The target is the dinitrogenase iron-molybdenum cofactor biosynthesis domain-containing protein from an unclassified member of the Planctomycetota.

Target sequence: MNPNDGRRRIALPLTGGRLAEHFGRCEQFVIYQTDPERGSVGPCEMVAAPPHQPGMLPGWLAEKGVDVIIARGMGPRAVREFESRGIEVVVGATDDHANTIILSYLSGDLASGGNVCDH

Starting binder: SLKDMLNEILKYAKKLKKVISKENAKILQEIIEDIEKAVKEGDMKKAKDYIYDLLDFLFEIKFEAQMLEEKDKKVYKKLVKMAEDFLDEYKRQN

Modelled complex:
């Protein structure tokens, strides 16, 4: 049964409190609870990236219930790995601040399952 | 030029391939071939995607790279920087 349709957990990789240039360099992930139907952003959770298992991020994020990862850019091989675990990949974020990026995603200004939107 | 940067990246990627594990060298070879095809076709957008694949790979093997001889660690570190510089230059032009 799916009583709360459309709720999504959305992860963004961070370095120094800002969106990481590459998810493999991130120190932390911020994970937002969101309701895309209402366009609302709920509480967020900061989680340290695993420092000694770099090839396991898709599985690790999937275990945390992540539905979407938003990144500045990502290679096609990594995209396939995330997607194989049921995680949608959105690339092309141009802002550094996670809260701005998440709002852009929910408004539809940042949507695409591929590499690099226009900057 | 972006093409010149990619040719230097390919040169260093091929050097790195010779000094890493056989398993990782096989993966790197596939990425090299993707980049070579994009260069041949003049498709800088595809090249940019494959440079992201290269960076993903390089960060995946960072612990193996730390165990390399000093001269080979320099190849690894230079390759990371060149890939990052390519992405910065691609962004500036587009």
């Amino acid at each position: 049964m799916n009583p709360n349709d459309g709720r999504r957990r959305i992860a963004l990789p961070l370095t120094g409190g800002r969106l990481a240039e590459h998810f493999g360099r991130c120190e932390q992930f911020v994970i937002y609870q969101t309701d895309p139907e209402r366009g609302s952003v709920g509480p967020c959770e900061m989680v340290a990236a695993p420092p000694h298992q770099p090839g396991m991020l898709p599985g690790w994020l999937a275990e945390k219930g992540v539905d979407v990862i938003i990144a500045r850019g990502m290679g096609p091989r990594a995209v396939r790995e995330f997607e194989s675990r049921g995680i949608e990949v959105v690339v092309g974020a141009t802002d550094d601040h996670a809260n701005t990026i998440i709002l852009s995603y929910l408004s539809g200004d940042l949507a695409s399952g591929g590499n690099v939107c226009d900057h | 030029s972006l093409k010149d940067m990619l040719n230097e990246i390919l040169k260093y990627a091929k050097k790195l391939k010779k000094v890493i594990s056989k398993e990782n060298a096989k993966i790197l070879q596939e990425i090299i071939e993707d980049i070579e095809k994009a260069v041949k076709e003049g498709d800088m957008k595809k090249a940019k995607d494959y440079i992201y694949d290269l960076l993903d790979f390089l960060f995946e093997i960072k612990f193996e790279a730390q165990m390399l001889e000093e001269k080979d660690k320099k190849v690894y570190k230079k390759l990371v920087k060149m890939a990052e510089d390519f992405l910065d230059e691609y962004k500036r032009q587009n």

Everything I say here about structure and binding comes from structure-based prediction; none of it has been measured.

Round one brings three mutations, I31M plus D34A plus K62S. In the binder's helix 2, I31 rests against the target's R77, and D34 forms a salt bridge with that same arginine. K62, in helix 3, has no steady partner on the target. Basically, I31M plus D34A plus K62S pushes predicted binding downward, so the starting design stays the parent. The model no longer settles on a dependable placement for the binder, so there are no new contacts to read. D34A removes a negative charge that faces an arginine, which may well hurt, but with three mutations together I can't assign the blame.

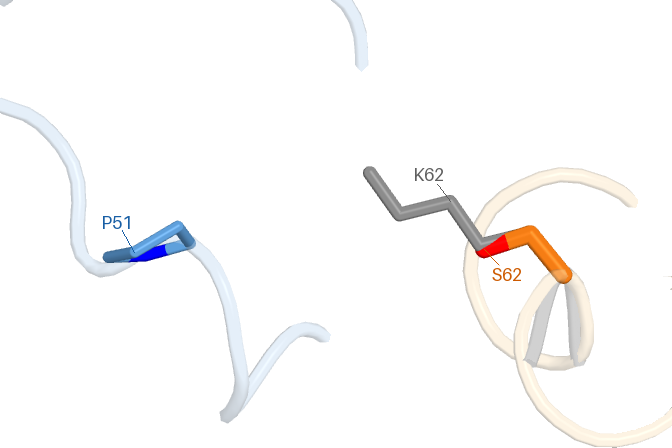
K62S on binder helix 3, laid onto the earlier design's pose near target P51, with the old side chain in gray, the new one in orange and the target in blue. Here and below, any dashes link polar atoms that lie close in one sampled model; only those that persist from model to model count as bonds in the text.

Round two is a single mutation, D53E, in the middle of helix 3. The parent's D53 touches the target's G75, P76 and R77, hydrogen-bonds to the backbone of R77, and forms a salt bridge with R77 as well. As for D53E, the binder ends up with worse predicted binding, and the parent stays. E53 keeps the backbone hydrogen bond and still touches P76 and R77, but its salt bridge is gone, and so are those from the binder's E30 and D34 to R77. The charge is the same and only the length has changed, so the likely reason is that the longer side chain fits less well here.

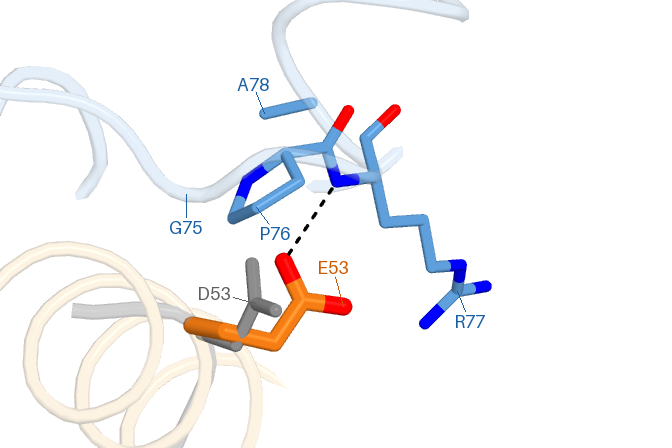
D53E on binder helix 3, shown with target residues G75, P76, R77 and A78.

Round three is Y52H, one position back on helix 3. The tyrosine lies against the target's H22, G73 and M74. Benchmarked against the running best, the Y52H variant is predicted to rank higher for binding, and it becomes the parent. H52 still touches H22 and M74, and it adds contact and a hydrogen bond with the target's D118. Nearby, the binder's I27 now reaches P54, L55 reaches H22, and E60 reaches Q53. My inference is that a smaller, more polar ring suits a spot with an acid within reach.

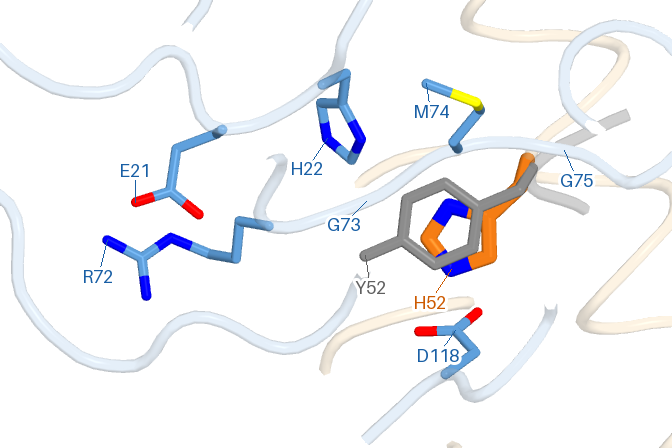
Y52H on binder helix 3, shown with target residues E21, H22, R72, G73, M74, G75 and D118.

Round four pairs D53W with F59Q, both on helix 3. You know D53 already: backbone hydrogen bond and salt bridge to the target's R77. F59 lies against the target's H22, G24 and R25. The way I see it, D53W plus F59Q is a large predicted loss for binding, and the parent stays. The model finds no placement it can trust. One mutation removes a charge that pairs with R77, the other swaps an aromatic ring for a polar side chain, and either could be responsible.

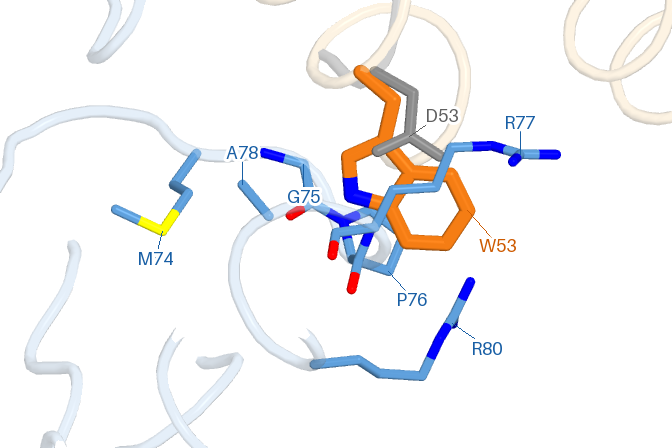
D53W on binder helix 3, laid onto the earlier design's pose, with target residues M74, G75, P76, R77, A78 and R80.

Round five is D56W, again on helix 3. In the current parent, D56 makes a hydrogen bond to the backbone of the target's G75. D56W and its predicted consequence for complex formation with the target: no real difference. The parent therefore stays as it was. The contacts do change: W56 covers the target's F23, P58, A78 and E81, and the binder's D53 gains a hydrogen bond to the backbone of A78. Against that, I27 loses P54, while D49 and D53 both lose P76. Perhaps the large aromatic surface gains about as much as the rest gives up.

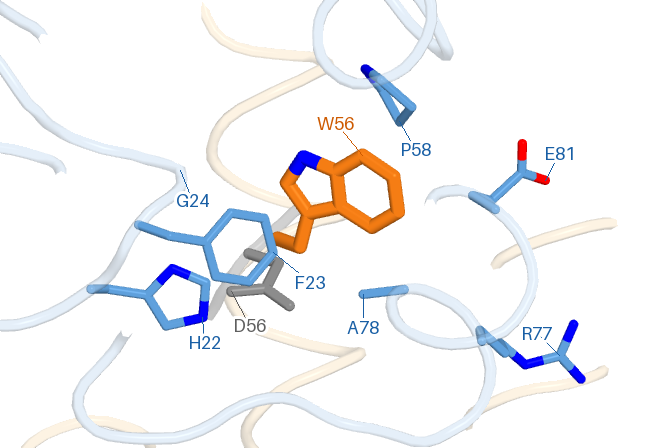
D56W on binder helix 3, shown with target residues H22, F23, G24, P58, R77, A78 and E81.

Round six uses D56W again, now with E60F and A83G. D56 has its hydrogen bond to the G75 backbone, E60 sits against the target's Q53 and P54, and A83, on helix 4, has no steady contact. Basically, D56W plus E60F plus A83G pushes predicted binding upward, and this triple variant is the new parent. The whole pose shifts. W56 now reaches F82 as well as F23, P58, A78 and E81, and F60 sits against G55. The binder's F59 picks up P54, and its E84 gains a hydrogen bond and contact with H22. A few contacts at the edges disappear. D56W alone made no difference in the previous round, so the improvement seems to need E60F, A83G or the combination. The contacts can't tell us which.

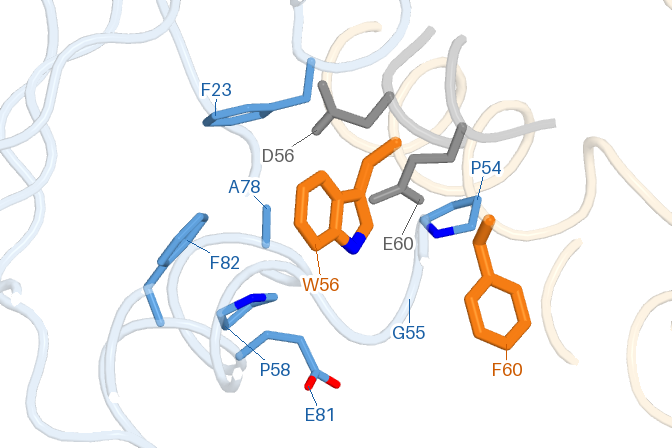
D56W and E60F on binder helix 3, shown with target residues F23, P54, G55, P58, A78, E81 and F82.

Round seven is F60M plus K91R. F60 touches the target's G55. K91, on helix 4, lies close to the target's R72, positive next to positive. As for F60M plus K91R, the binder ends up with better predicted binding, and it becomes the parent. M60 touches both P54 and G55. R91 forms a salt bridge with the target's E21, hydrogen-bonds to the backbone of T94, and lies against R72, although the like charges are still close. The new salt bridge is an appealing explanation, but the two mutations arrived together, so neither gets sole credit.

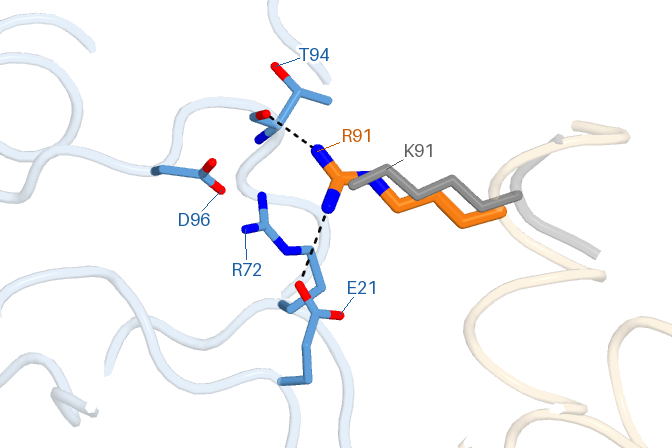
K91R on binder helix 4, shown with target residues E21, R72, T94 and D96.

Round eight returns to position 53 with D53L. In this parent, D53 touches G75, P76 and R77, hydrogen-bonds to the backbones of R77 and A78, and holds its salt bridge to R77. Benchmarked against the running best, the D53L variant is predicted to rank far lower for binding, and the parent stays. No reliable pose comes back. Leucine is similar in size to aspartate but carries no charge and can't hydrogen-bond through its side chain, so losing that polarity is the likely problem.

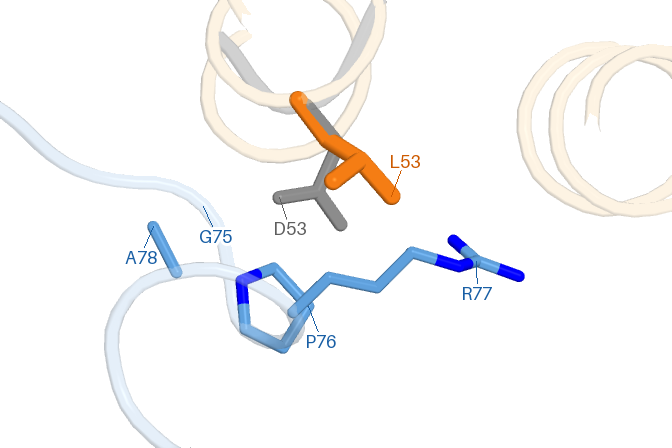
D53L on binder helix 3, laid onto the earlier design's pose, with target residues G75, P76, R77 and A78.

Round nine combines D34N, L55A and E84N. D34 now only grazes the target's R77. L55, on helix 3, sits against H22. E84, on helix 4, touches H22 and R25, with a hydrogen bond to the first and a salt bridge to the second. The way I see it, D34N plus L55A plus E84N is a large predicted loss for binding, so the parent stays. Again the pose can't be trusted. E84N gives up the charge that pairs with R25 and L55A trims greasy surface, but the round doesn't separate them.

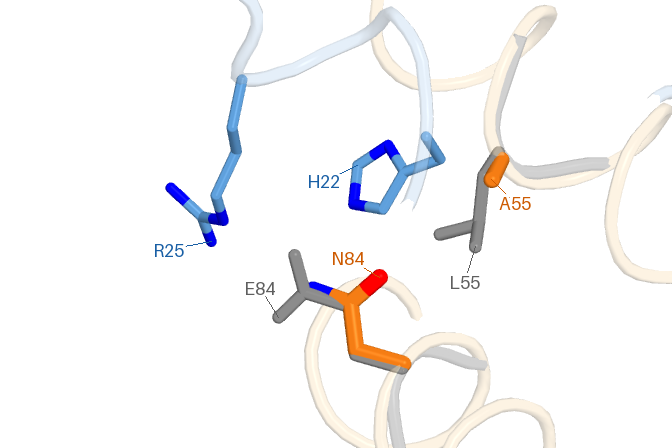
L55A and E84N, laid onto the earlier design's pose, with target residues H22 and R25.

Round ten is D49F plus E84Y. D49, near the start of helix 3, makes only light contact with the target's M74, G75 and P76, while E84 has the H22 and R25 partners I just described. D49F plus E84Y and their predicted consequence for complex formation with the target: a large loss. The parent stays. Interestingly, F49 gains contact, touching G75, P76, V116 and C117. Y84 still touches H22, but its hydrogen bond there and its salt bridge to R25 are gone, and the binder's W56 loses F82. Losing the charge opposite R25 is a plausible cause, though F49 may contribute.

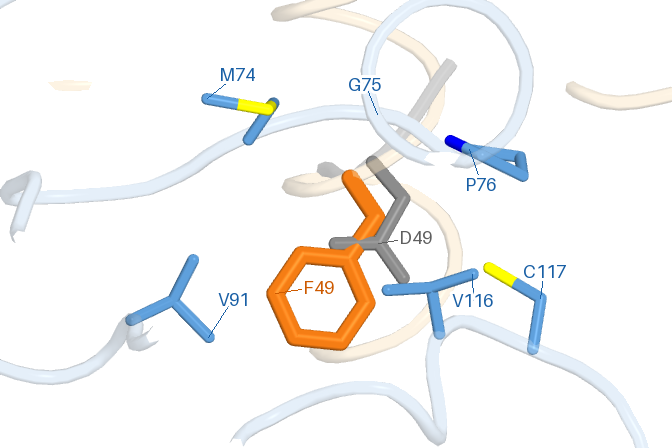
D49F on binder helix 3, shown with target residues M74, G75, P76, V91, V116 and C117.

Round eleven is D34M plus F63W. D34 grazes R77, and F63, late in helix 3, sits against the target's H52. Basically, D34M plus F63W pushes predicted binding sharply downward, and the parent stays. M34 finds no steady partner, and W63 makes only slight contact with the target's Q53. Farther away, W56 loses F82 and E84 loses its contacts with H22. The bulkier ring at 63 may not fit where phenylalanine did, but D34M changed too.

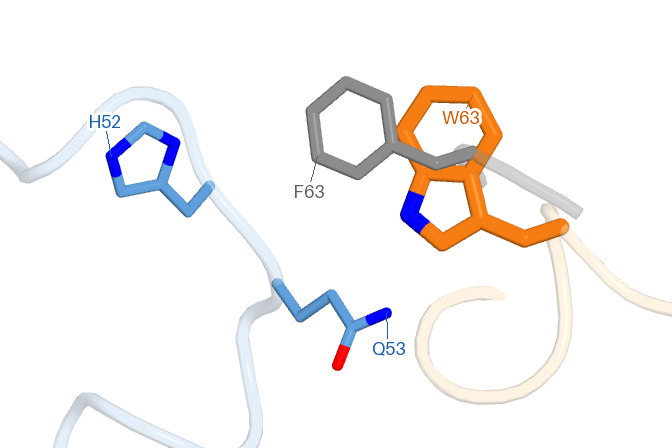
F63W on binder helix 3, shown with target residues H52 and Q53.

Round twelve is L55F alone. L55 touches the target's H22. As for L55F, the binder ends up with worse predicted binding, and the parent stays. F55 touches H22 and also G24, so this isn't a simple loss of contact at the site. Its neighbor F59, however, gives up G24 and P54 and picks up C26. The likely reason is size: the larger ring seems to crowd F59.

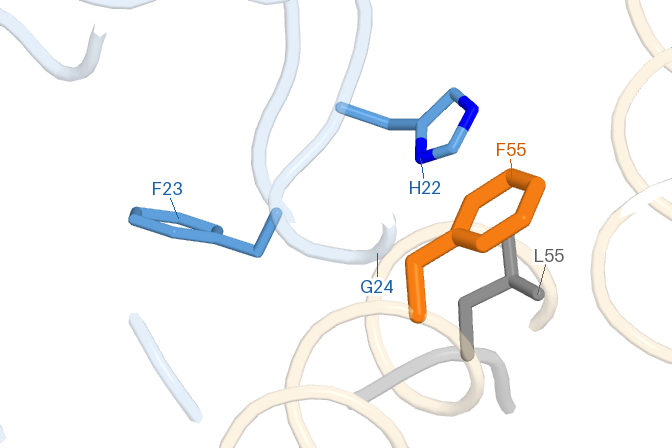
L55F on binder helix 3, shown with target residues H22, F23 and G24.

Round thirteen is W56M plus F59V. W56 spreads over the target's F23, P54, G55, P58, A78 and F82, and F59 covers H22, G24, R25 and P54. Benchmarked against the running best, the W56M plus F59V variant is predicted to rank far lower for binding, and the parent stays. M56 keeps only F23, V59 keeps only G24, and D53 loses P76. Two aromatic side chains have been replaced by smaller ones, and the lost surface probably matters, though this round can't divide the damage between them.

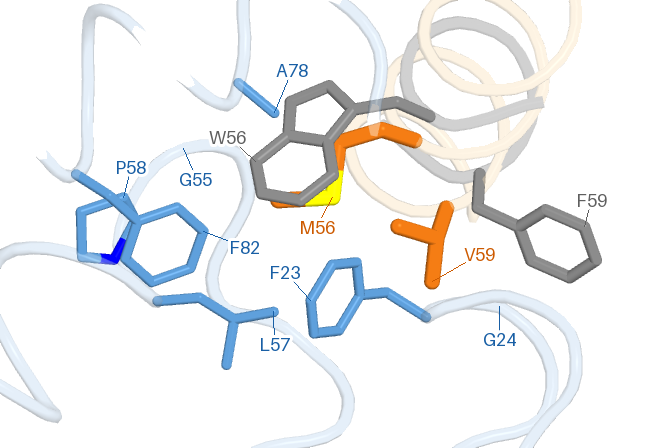
W56M and F59V on binder helix 3, shown with target residues F23, G24, G55, L57, P58, A78 and F82.

Round fourteen is W56L by itself, at that same broad tryptophan. The way I see it, W56L is a large predicted loss for binding, and the parent stays. L56 touches only F23, and D53 again loses P76. Leucine is greasy but much smaller, so the likely reason is lost aromatic surface. Here the change at 56 stands alone, so in this parent the tryptophan clearly matters to the prediction.

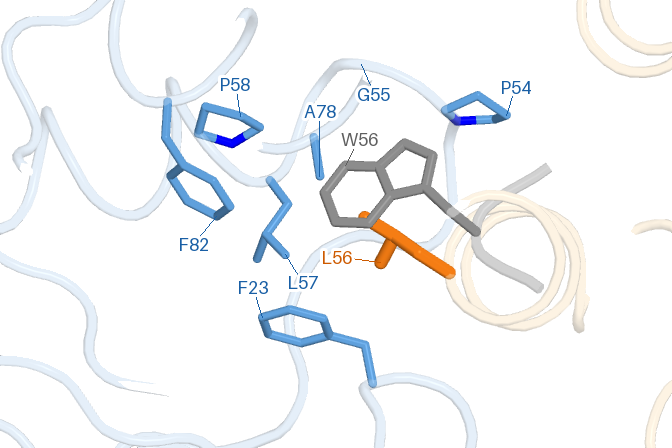
W56L on binder helix 3, shown with target residues F23, P54, G55, L57, P58, A78 and F82.

Round fifteen is E30R, on helix 2. E30 touches the target's R77 and forms a salt bridge with it. E30R and its predicted consequence for complex formation with the target: a large loss. The parent stays, and the model offers no dependable pose. The mutation puts a positive charge where a negative one had faced an arginine, so repulsion is the natural inference.

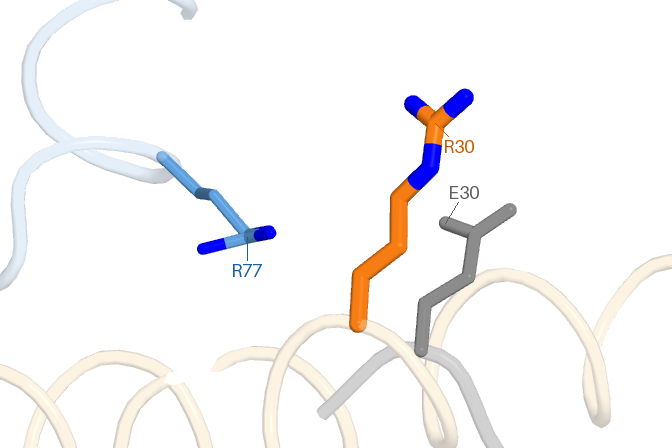
E30R on binder helix 2, shown with target residue R77.

Round sixteen is D34Y plus D49A plus Y50R. D34 grazes R77, D49 lightly touches M74, G75 and P76, and Y50, on helix 3, lies against P76. Basically, D34Y plus D49A plus Y50R pushes predicted binding sharply downward, and the parent stays. With no trustworthy pose, we can't see what replaced those contacts. The set removes two negative charges and adds a positive one near R77, which may be the trouble, but nothing here isolates a culprit.

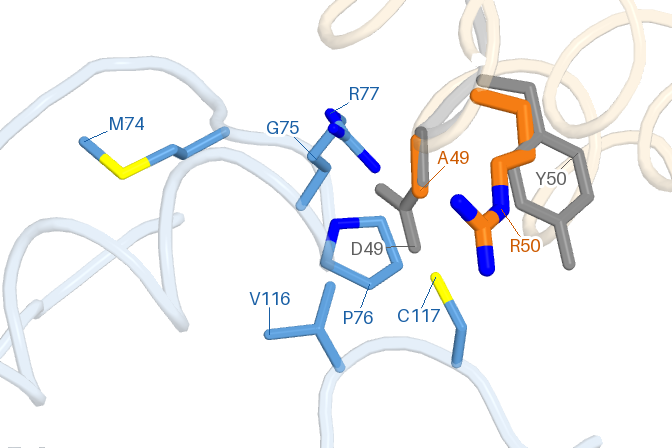
D49A and Y50R on binder helix 3, shown with target residues M74, G75, P76, R77, V116 and C117.

Round seventeen is D49T plus F59S. D49 has its light contacts, and F59 has H22, G24, R25 and P54. As for D49T plus F59S, the binder ends up with far worse predicted binding, so the parent stays. T49 turns to the target's C117 and H119, while S59 keeps only P54. D53 loses P76, W56 loses F82, and E84 loses its hydrogen bond to H22. Serine is small and polar where a ring had been, which probably costs contact, with D49T as a possible accomplice.

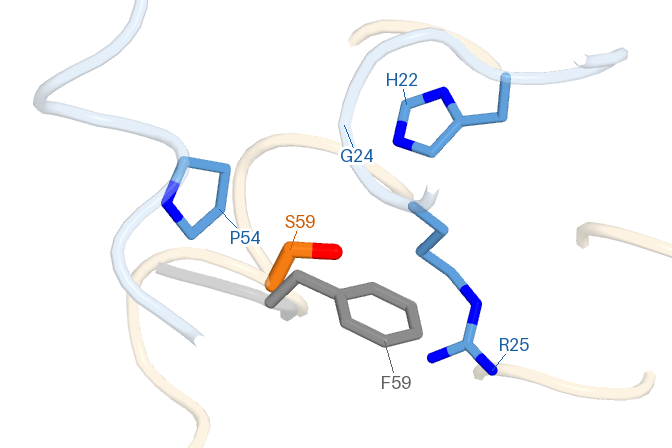
F59S on binder helix 3, shown with target residues H22, G24, R25 and P54.

That was the last round, and the overall best is the parent set in round seven. It carries Y52H, D56W, E60M, A83G and K91R relative to the start, and it is predicted to bind far better than the starting design.

Final binder: SLKDMLNEILKYAKKLKKVISKENAKILQEIIEDIEKAVKEGDMKKAKDYIHDLLWFLFMIKFEAQMLEEKDKKVYKKLVKMGEDFLDEYRRQN

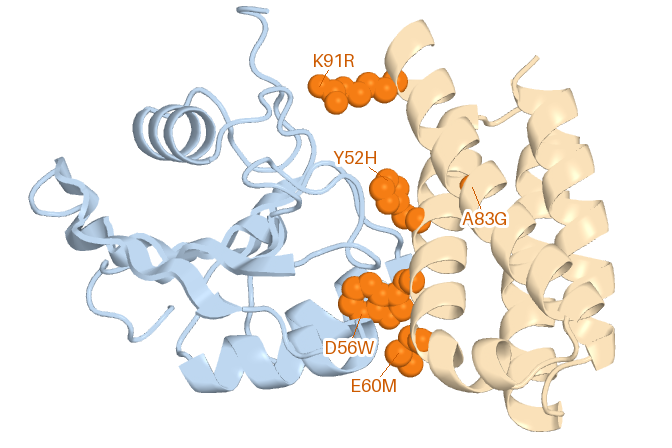
The whole final complex, with the target in pale blue, the binder in pale orange, and the side chains that differ from the start as orange spheres.

So what does this target want from a binder, as far as the predictions go? At the target's R77, they favor negative charge. Position 53 is the strictest: aspartate is favored, and even glutamate, with the same charge, ranks worse. Position 30 favors glutamate over arginine. D34 looks less certain, because it was only ever changed alongside other residues.

Next, the surface around the target's F23, P58, A78 and F82 favors a broad aromatic side chain at 56. Tryptophan gave nothing on its own when it first arrived, yet shrinking it to leucine later cost a great deal, so its value depends on the surrounding design. Phenylalanine at 59 looks worth keeping, since every set that replaced it fell far behind, though never in isolation. At 55, leucine is favored over the larger phenylalanine. Histidine at 52 is favored over tyrosine, but its contact with D118 is absent from the final design, so I wouldn't rest the case on that bond.

At the edge, keep glutamate at 84 facing the target's R25, and consider arginine at 91, where it can reach E21. Both suggestions come from combined changes. What the predictions advise against is losing or reversing charge opposite the target's arginines, trimming the aromatic surface on helix 3, and assuming that more contact at one position means a better binder. F49 and F55 both gained contacts, and both of their designs ranked lower.